Biochemist: The target is a CopY family transcriptional repressor from Bacillota. Its surface mixes greasy side chains with acidic ones and exposed backbone, so how does a binder cover the nonpolar parts without stranding the polar groups?

The target sequence is: MNDKIKRLGDAELEMMLVIWDTSEPVTSNYILERLHGRRGWALSTLMTALARLAAKGFVYCDRTTRTNLYSALISAEEYKAKESRSILEKLYGNSLQNLVTSLYDSHTINDADLSELQKLIEKIERRKNNHA

The starting 72-residue minibinder is: MPTPEEQRILKAVSKAARRARESGTDPVEAYRRAARRFGIDVDPEALRAARREGPSHLAVVFRRIREVLRAR

Predicted complex (target, then binder):
């Protein structure tokens, strides 16, 4: 269903993260304020990026008000699922083991993270055995 | 990119929900009622259960619009 979700650049992703942080429509100034300190954008630069997001189908722009209102059309969950699948395929040969090993060997995740993953695996196995 | 029909419904739903919110109506009911006028029945639990990283109300409505129109 979501195979046509386009990839976001870093700036576009930061904007979507702001929009996804609320369930209500937001103005361009709202987004600009939340990006303050990370990006020194003029409003015109932000407006160009919002137009690209709308063209990619990520946001809906309500123009019936004095100030445009933006809402997400693709959820963070949908986007994360698409990007995670793409990365796993492209960089790790569809091997979750390779991904986890790479993160551990690079110290991106630690032993506490592995312990939490082990707990998750055990929880999942209990649920499968309960339906056996 | 939403289709022209999807855009027309999104515009109407977005406007109706905004006006209802401005008058103090519960946003979940505003979106649900607005979509209902187009034969789009949106699960109110999906609207209430906005996850921390989850969709806007309009994204929930858009997914349902797309499902209903593709089934026709």
């Amino acid at each position: 269903m979501n195979d046509k979700i386009k990839r976001l650049g870093d700036a576009e992703l930061e904007m979507m993260l702001v929009i996804w942080d609320t369930s209500e429509p937001v103005t361009s100034n709202y987004i600009l304020e939340r990006l303050h300190g990370r990006r020194g954008w003029a409003l015109s630069t932000l407006m160009t990026a919002l137009a690209r997001l709308a063209a990619k189908g990520f946001v809906y722009c309500d123009r019936t008000t004095r100030t445009n209102l933006y809402s997400a059309l693709i959820s963070a969950e949908e986007y994360k699922a698409k990007e995670s699948r793409s990365i796993l395929e492209k960089l790790y040969g569809n091997s979750l083991q390779n991904l986890v090993t790479s993160l551990y060997d690079s110290h991106t995740i630690n032993d506490a993270d592995l312990s939490e993953l082990q707990k998750l695996i055990e929880k999942i196995e209990r649920r499968k055995n309960n339906h056996a | 990119m939403p289709t022209p029909e999807e855009q027309r419904i999104l515009k109407a739903v977005s406007k109706a929900a905004r006006r209802a919110r401005e008058s103090g109506t519960d946003p979940v009911e505003a979106y649900r009622r607005a979509a209902r006028r187009f034969g789009i029945d949106v699960d109110p639990e999906a609207l209430r259960a906005a996850r921390r990283e989850g969709p806007s109300h309009l994204a929930v409505v858009f997914r349902r619009i797309r499902e209903v129109l593709r089934a026709r």

Structural biologist: Every structure and binding outcome here is predicted, not measured. At the start, binder Leu10 and Leu58 lie against target Tyr60 and Leu73, while binder Arg18 and Arg63 pair with target Asp62 and Glu78.

Biochemist: In what direction, if any, would L10Y with S14G move binding?

Structural biologist: Sharply downward, in the prediction. In helix 1, binder Leu10 and Ser14 both normally meet target Tyr60, and the variant has no reliable pose. A bulkier tyrosine might fit poorly, or glycine might loosen the helix; the effects cannot be separated.

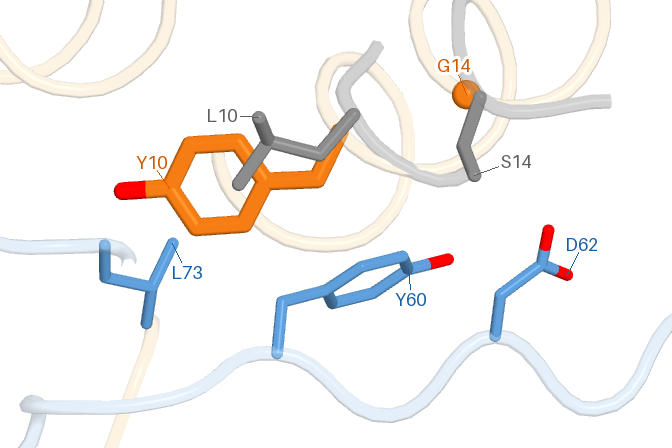
L10Y and S14G beside target Tyr60, Asp62 and Leu73, with old side chains gray, new ones orange and target residues blue. Throughout, dashed lines are the polar contacts of just the one model drawn; the description keeps to bonds found in a majority of the models.

Biochemist: Does the variant with L10G, Y31N, E53W and F62M hold on more tightly?

Structural biologist: Seemingly not; its predicted grip loosens greatly, and it cannot be placed confidently. Binder Leu10 and Phe62 both cover target Leu73, so lost nonpolar packing is plausible. Binder Tyr31 and Glu53 make no lasting target contact, but replacing them could affect the fold.

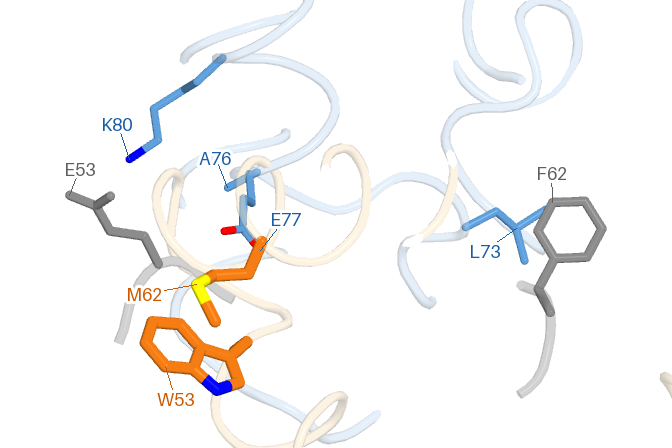
E53W and F62M laid onto the earlier pose, near target Leu73, Ala76, Glu77 and Lys80.

Biochemist: Which direction does binding move with A50L?

Structural biologist: Steeply downward, as modelled. Binder Ala50, in helix 3, only grazes target Ser23, yet leucine leaves no dependable pose. That faint contact explains little; perhaps there is no room for a larger side chain.

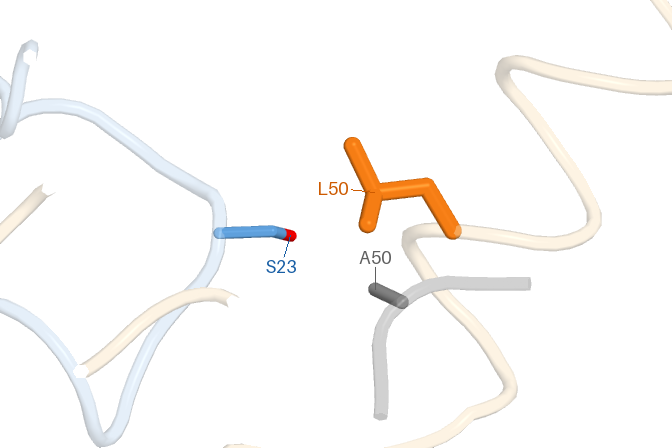
A50L laid onto the earlier pose, near target Ser23.

Biochemist: In what direction, if any, would P55Y move binding?

Structural biologist: No direction; predicted binding stays about level. Binder Pro55, in a loop, skims target Ser23 and Ser75. Tyrosine rests against that Ser75, apparently for little return.

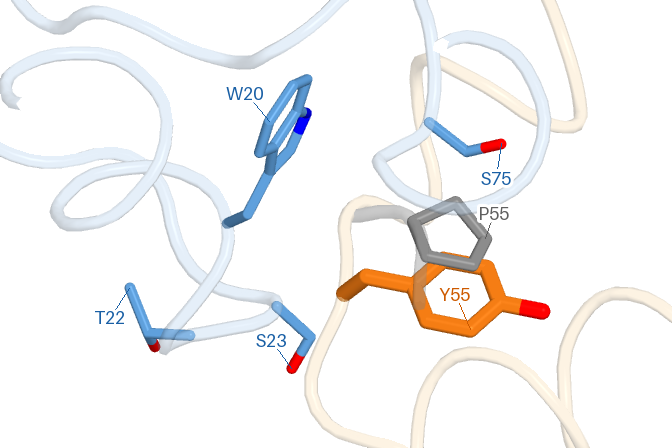
P55Y beside target Trp20, Thr22, Ser23 and Ser75.

Biochemist: Does the A59Y variant hold on more tightly?

Structural biologist: Seemingly not; its computed grip stays similar. Binder Ala59, in helix 4, touches target Leu73 and shares a backbone hydrogen bond with target Ala72. Tyrosine loses that bond but also reaches target Ile74, Ser75 and Glu78, hydrogen bonding to the last. Binder Leu58 leaves target Leu73, so gains and losses may cancel.

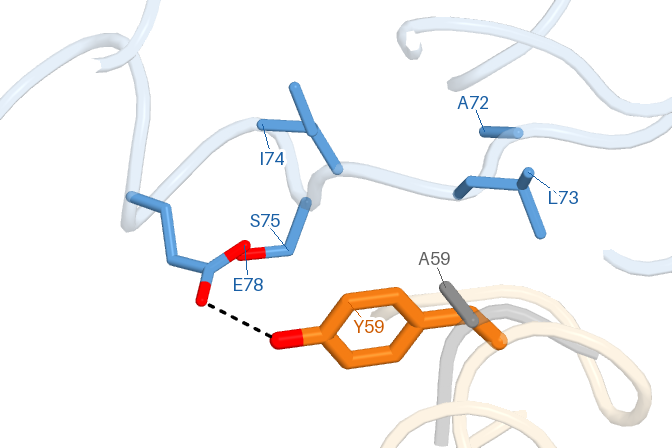
A59Y beside target Ala72, Leu73, Ile74, Ser75 and Glu78.

Biochemist: Which direction does binding move with S14W and D41P?

Structural biologist: Far downward, by prediction, with no trustworthy pose. Binder Ser14 sits against target Tyr60, whereas binder Asp41 lies in a loop without steady target contact. Tryptophan adds bulk and proline restricts the backbone, but neither can be blamed individually. The start remains the best design so far.

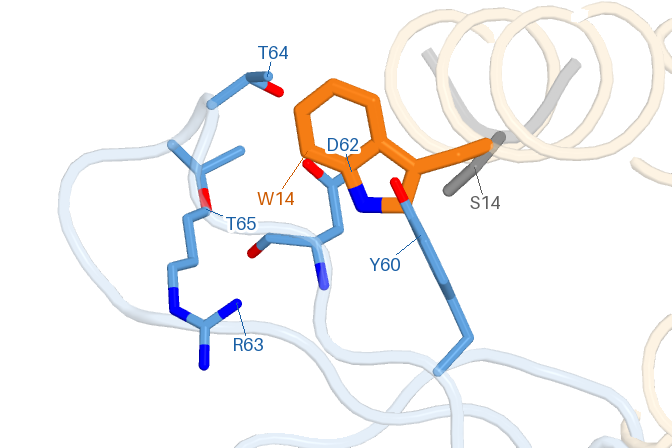
S14W laid onto the earlier pose, near target Tyr60, Asp62 and Thr64.

Biochemist: In what direction, if any, would P55R move binding?

Structural biologist: Strongly upward, in the prediction. Where proline hardly engages, binder Arg55 forms a salt bridge with target Glu77, and neighbouring binder Gly54 gains backbone hydrogen bonds to target Thr22 and Ser23. Since tyrosine changes little here, positive charge and a reseated loop probably matter more than simply removing proline. P55R is carried forward.

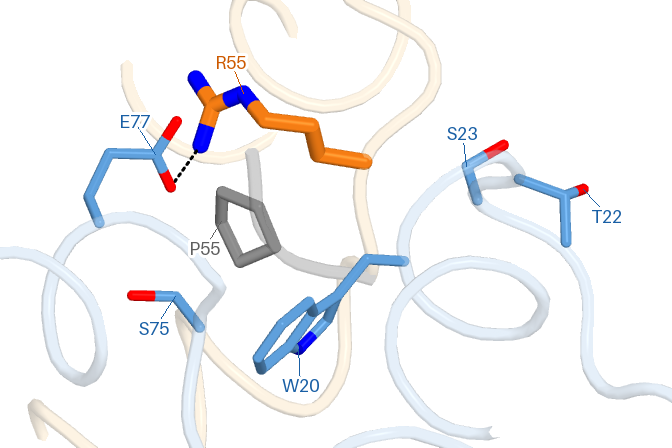
P55R beside target Thr22, Ser23, Ser75 and Glu77.

Biochemist: Does adding V28A and L58M make it hold on more tightly?

Structural biologist: Seemingly yes; modelled binding improves, and both are kept. In helix 4, binder Met58 retains leucine's contacts with target Ser71 and Leu73 but not Tyr60. Binder Pro2 also leaves target Leu73, and binder Gly54 loses its bond to target Thr22. Binder position 28, in helix 2, has no regular target contact either way. The contacts don't explain the gain, though flexible methionine may fit more comfortably.

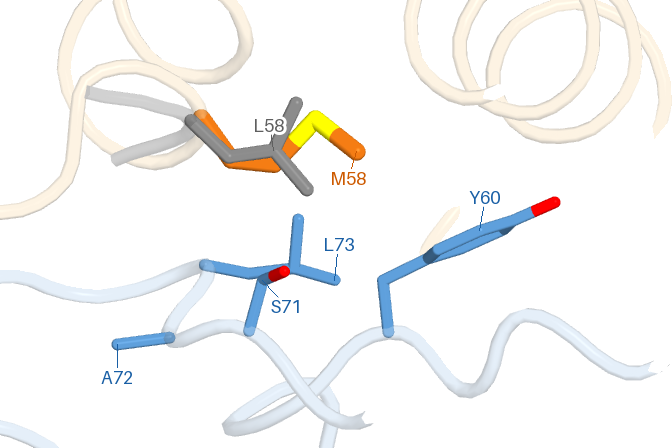
L58M beside target Tyr60, Ser71, Ala72 and Leu73.

Biochemist: Which direction does binding move with A59I?

Structural biologist: Nowhere much; the prediction stays flat. Isoleucine spreads across target Ala72 through Ser75, and binder Arg63 pairs with target Glu78. However, backbone bonds from binder positions 59 and 54 to target Ala72 and Ser23 disappear, perhaps offsetting the extra packing.

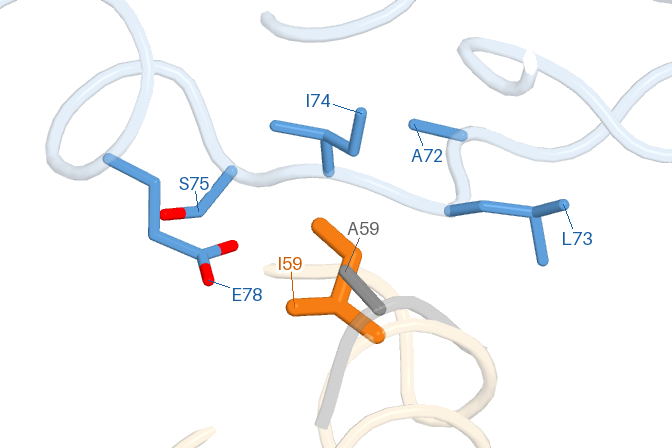
A59I beside target Ala72, Leu73, Ile74 and Ser75.

Biochemist: In what direction, if any, would M58G move binding?

Structural biologist: Far downward, as computed, leaving no convincing pose. Glycine removes the side chain covering target Ser71 and Leu73, which likely opens a gap and may destabilize the binder's helix 4.

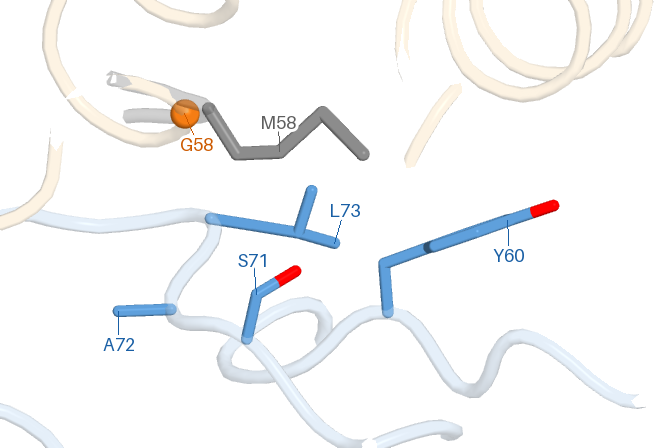
M58G beside target Tyr60, Ser71, Ala72 and Leu73.

Biochemist: Does the M58F variant hold on more tightly?

Structural biologist: Seemingly not; its predicted grip loosens. Phenylalanine keeps methionine's partners and adds target Tyr60, while binder Pro2 and Arg63 regain target Leu73 and Glu78. But binder Gly54 loses its backbone bond to target Ser23. The rigid ring may shift the adjoining loop, so more contacts need not mean a better fit.

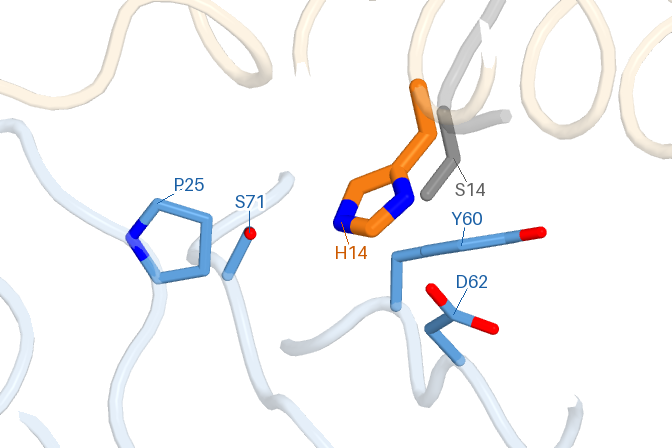
M58F beside target Tyr60, Ser71, Ala72 and Leu73.

Biochemist: Which direction does binding move with S14H?

Structural biologist: Downward, in the model. In the best design so far, binder Ser14 touches target Tyr60 and hydrogen bonds to target Asp62. Histidine does both and also presses against that aspartate, so the contacts leave the decline unexplained.

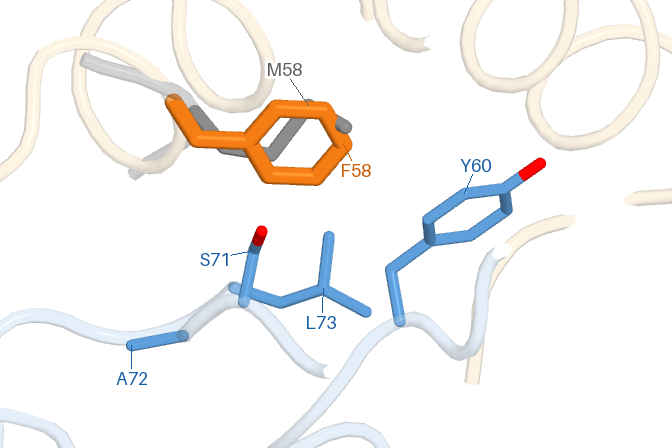
S14H beside target Pro25, Tyr60, Asp62 and Ser71.

Biochemist: In what direction, if any, would S14Y with R51K move binding?

Structural biologist: No real direction; it is expected to stay put. Binder Tyr14 keeps serine's contacts and adds packing against target Asp62, while binder Lys51, in helix 3, brushes target Ser23. Binder Pro2 and Ser56 gain packing with target Gly57 and Ala72, but binder Arg18 and Arg21 lose it with target Thr65 and Pro25. It looks like an even trade.

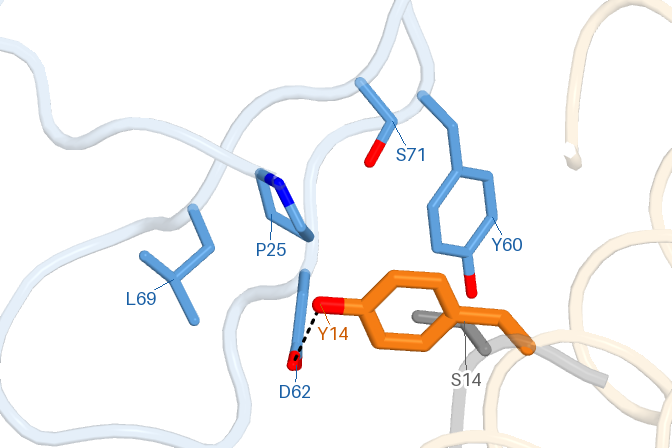
S14Y beside target Pro25, Tyr60, Asp62 and Leu69.

Biochemist: Does the variant with R19E, D41E, H57Q and F62Y hold on more tightly?

Structural biologist: Seemingly yes; predicted binding improves, making this the best design so far. In helix 4, binder Tyr62 covers target Leu73 and Ile74 as phenylalanine does, and binder Gln57 gives up histidine's faint touch on target Ser23. Binder Ser56 gains packing against target Ala72. Binder positions 19 and 41 have no persistent target contact before or after. No single substitution can take the credit.

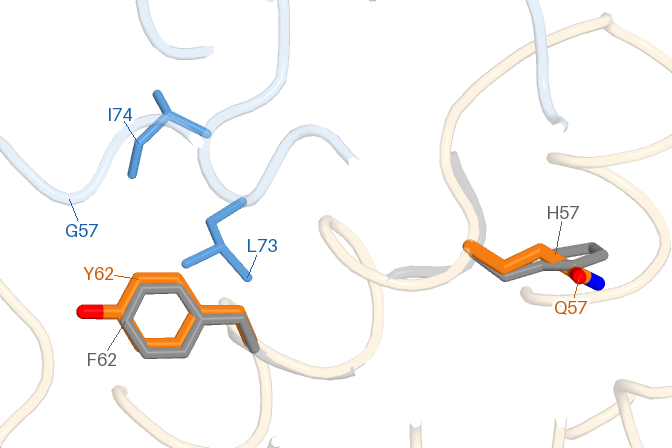
F62Y and H57Q with target Gly57, Leu73 and Ile74.

Biochemist: Which direction does binding move with R63K?

Structural biologist: Nowhere; computed binding is roughly flat. By now binder Arg63, in helix 4, only skims target Glu78, so lysine's loss of that contact presumably costs little.

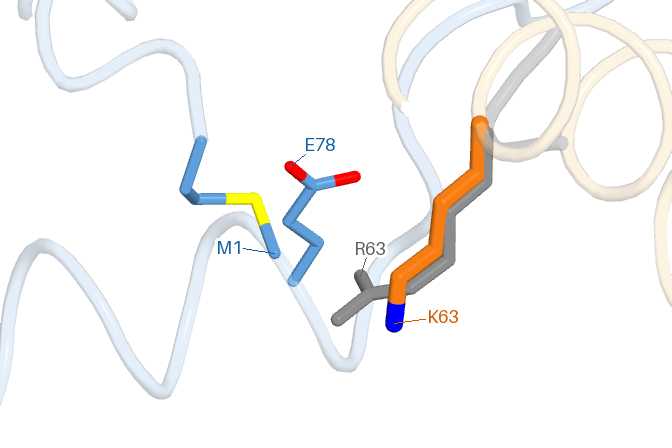
R63K with target Met1 and Glu78.

Biochemist: In what direction, if any, would K11R, R21M, A59M and R70K move binding?

Structural biologist: Sharply downward, by prediction. Replacing binder Arg21, in helix 1, removes a salt bridge to target Glu24 and packing against target Pro25. Binder Met59 keeps its backbone bond and adds target Ile74, but binder Met58 and Tyr62 lose target Leu73 and Ile74, respectively. Binder position 70 switches from target Asp3 to target Met1, binder position 11 still grazes target Tyr60, and binder Ser14 gains a hydrogen bond to target Asp62. The lost charge pair and disturbed packing are both plausible causes.

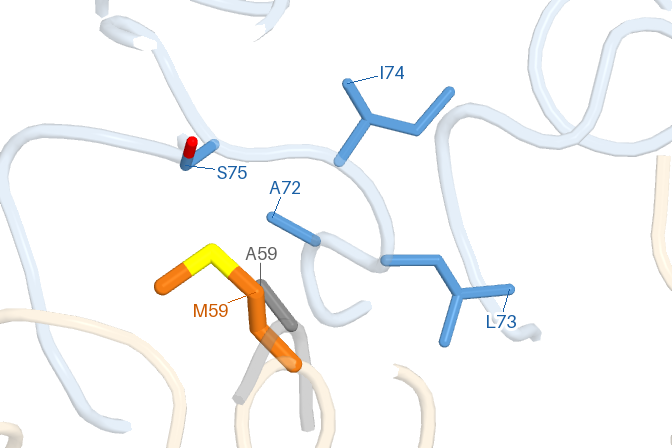
A59M beside target Ala72, Leu73, Ile74 and Ser75.

Biochemist: Does the variant with P2N and S14W hold on more tightly?

Structural biologist: Seemingly not; its modelled grip stays similar. Binder Trp14 extends beyond target Tyr60 to Pro25, Asp62, Leu69 and Ser71, hydrogen bonding to the aspartate, but binder Arg21 loses its salt bridge to target Glu24. Binder position 2 stays marginal. Tryptophan can evidently fit, so its earlier poor showing may reflect D41P or the different surrounding sequence.

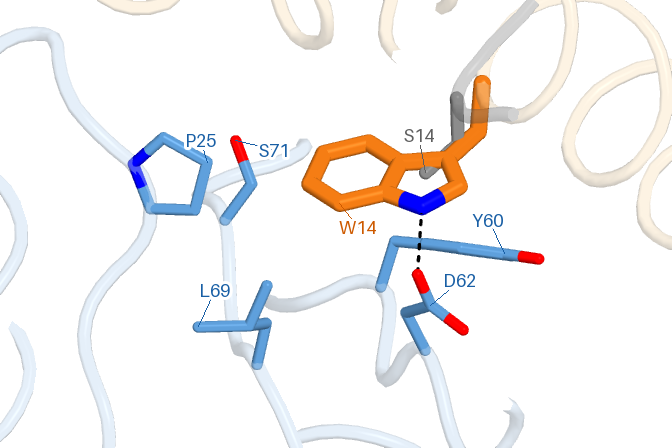
S14W beside target Pro25, Tyr60, Asp62, Leu69 and Ser71.

Biochemist: Which design is best overall?

Structural biologist: The one carrying R19E, V28A, D41E, P55R, H57Q, L58M and F62Y, which has a confidently modelled interface and is predicted to bind far better than the start.

Its sequence is: MPTPEEQRILKAVSKAAREARESGTDPAEAYRRAARRFGIEVDPEALRAARREGRSQMAVVYRRIREVLRAR

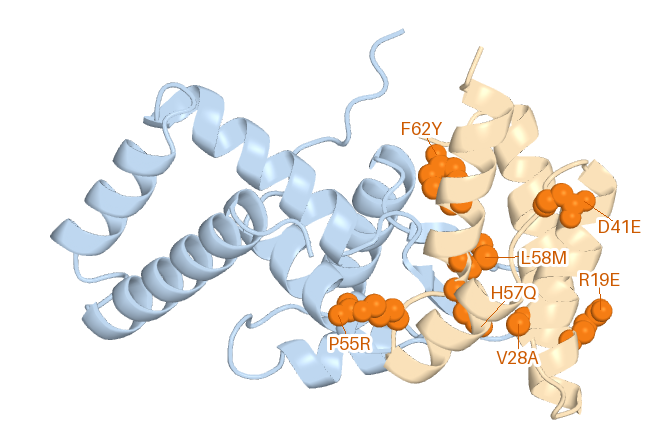
The final complex, with the target pale blue, the binder pale orange and side chains that differ from the start as orange spheres.

Biochemist: So what does this target want from a binder?

Structural biologist: The predictions favor nonpolar cover over target Tyr60, Leu73 and Ile74, supplied by binder Leu10, Met58 and an aromatic ring at 62. At binder position 58, methionine outranks phenylalanine and far outranks glycine.

Around that patch, they favor positive side chains facing acids: binder Arg18 pairs with target Asp62, binder Arg21 and Arg51 with target Glu24, and binder Arg66 with target Glu78. Arginine at binder position 55 gives the clearest single gain, although its bridge to target Glu77 is not among the final contacts. Binder Gly54, Ser56 and Ala59 hydrogen bond to the target's backbone.

Small residues suffice at binder positions 14 and 59, where no design with extra bulk improves. The predictions argue against leucine at 50 and histidine at 14 and, less certainly because other substitutions accompany them, against replacing binder Leu10 or Arg21.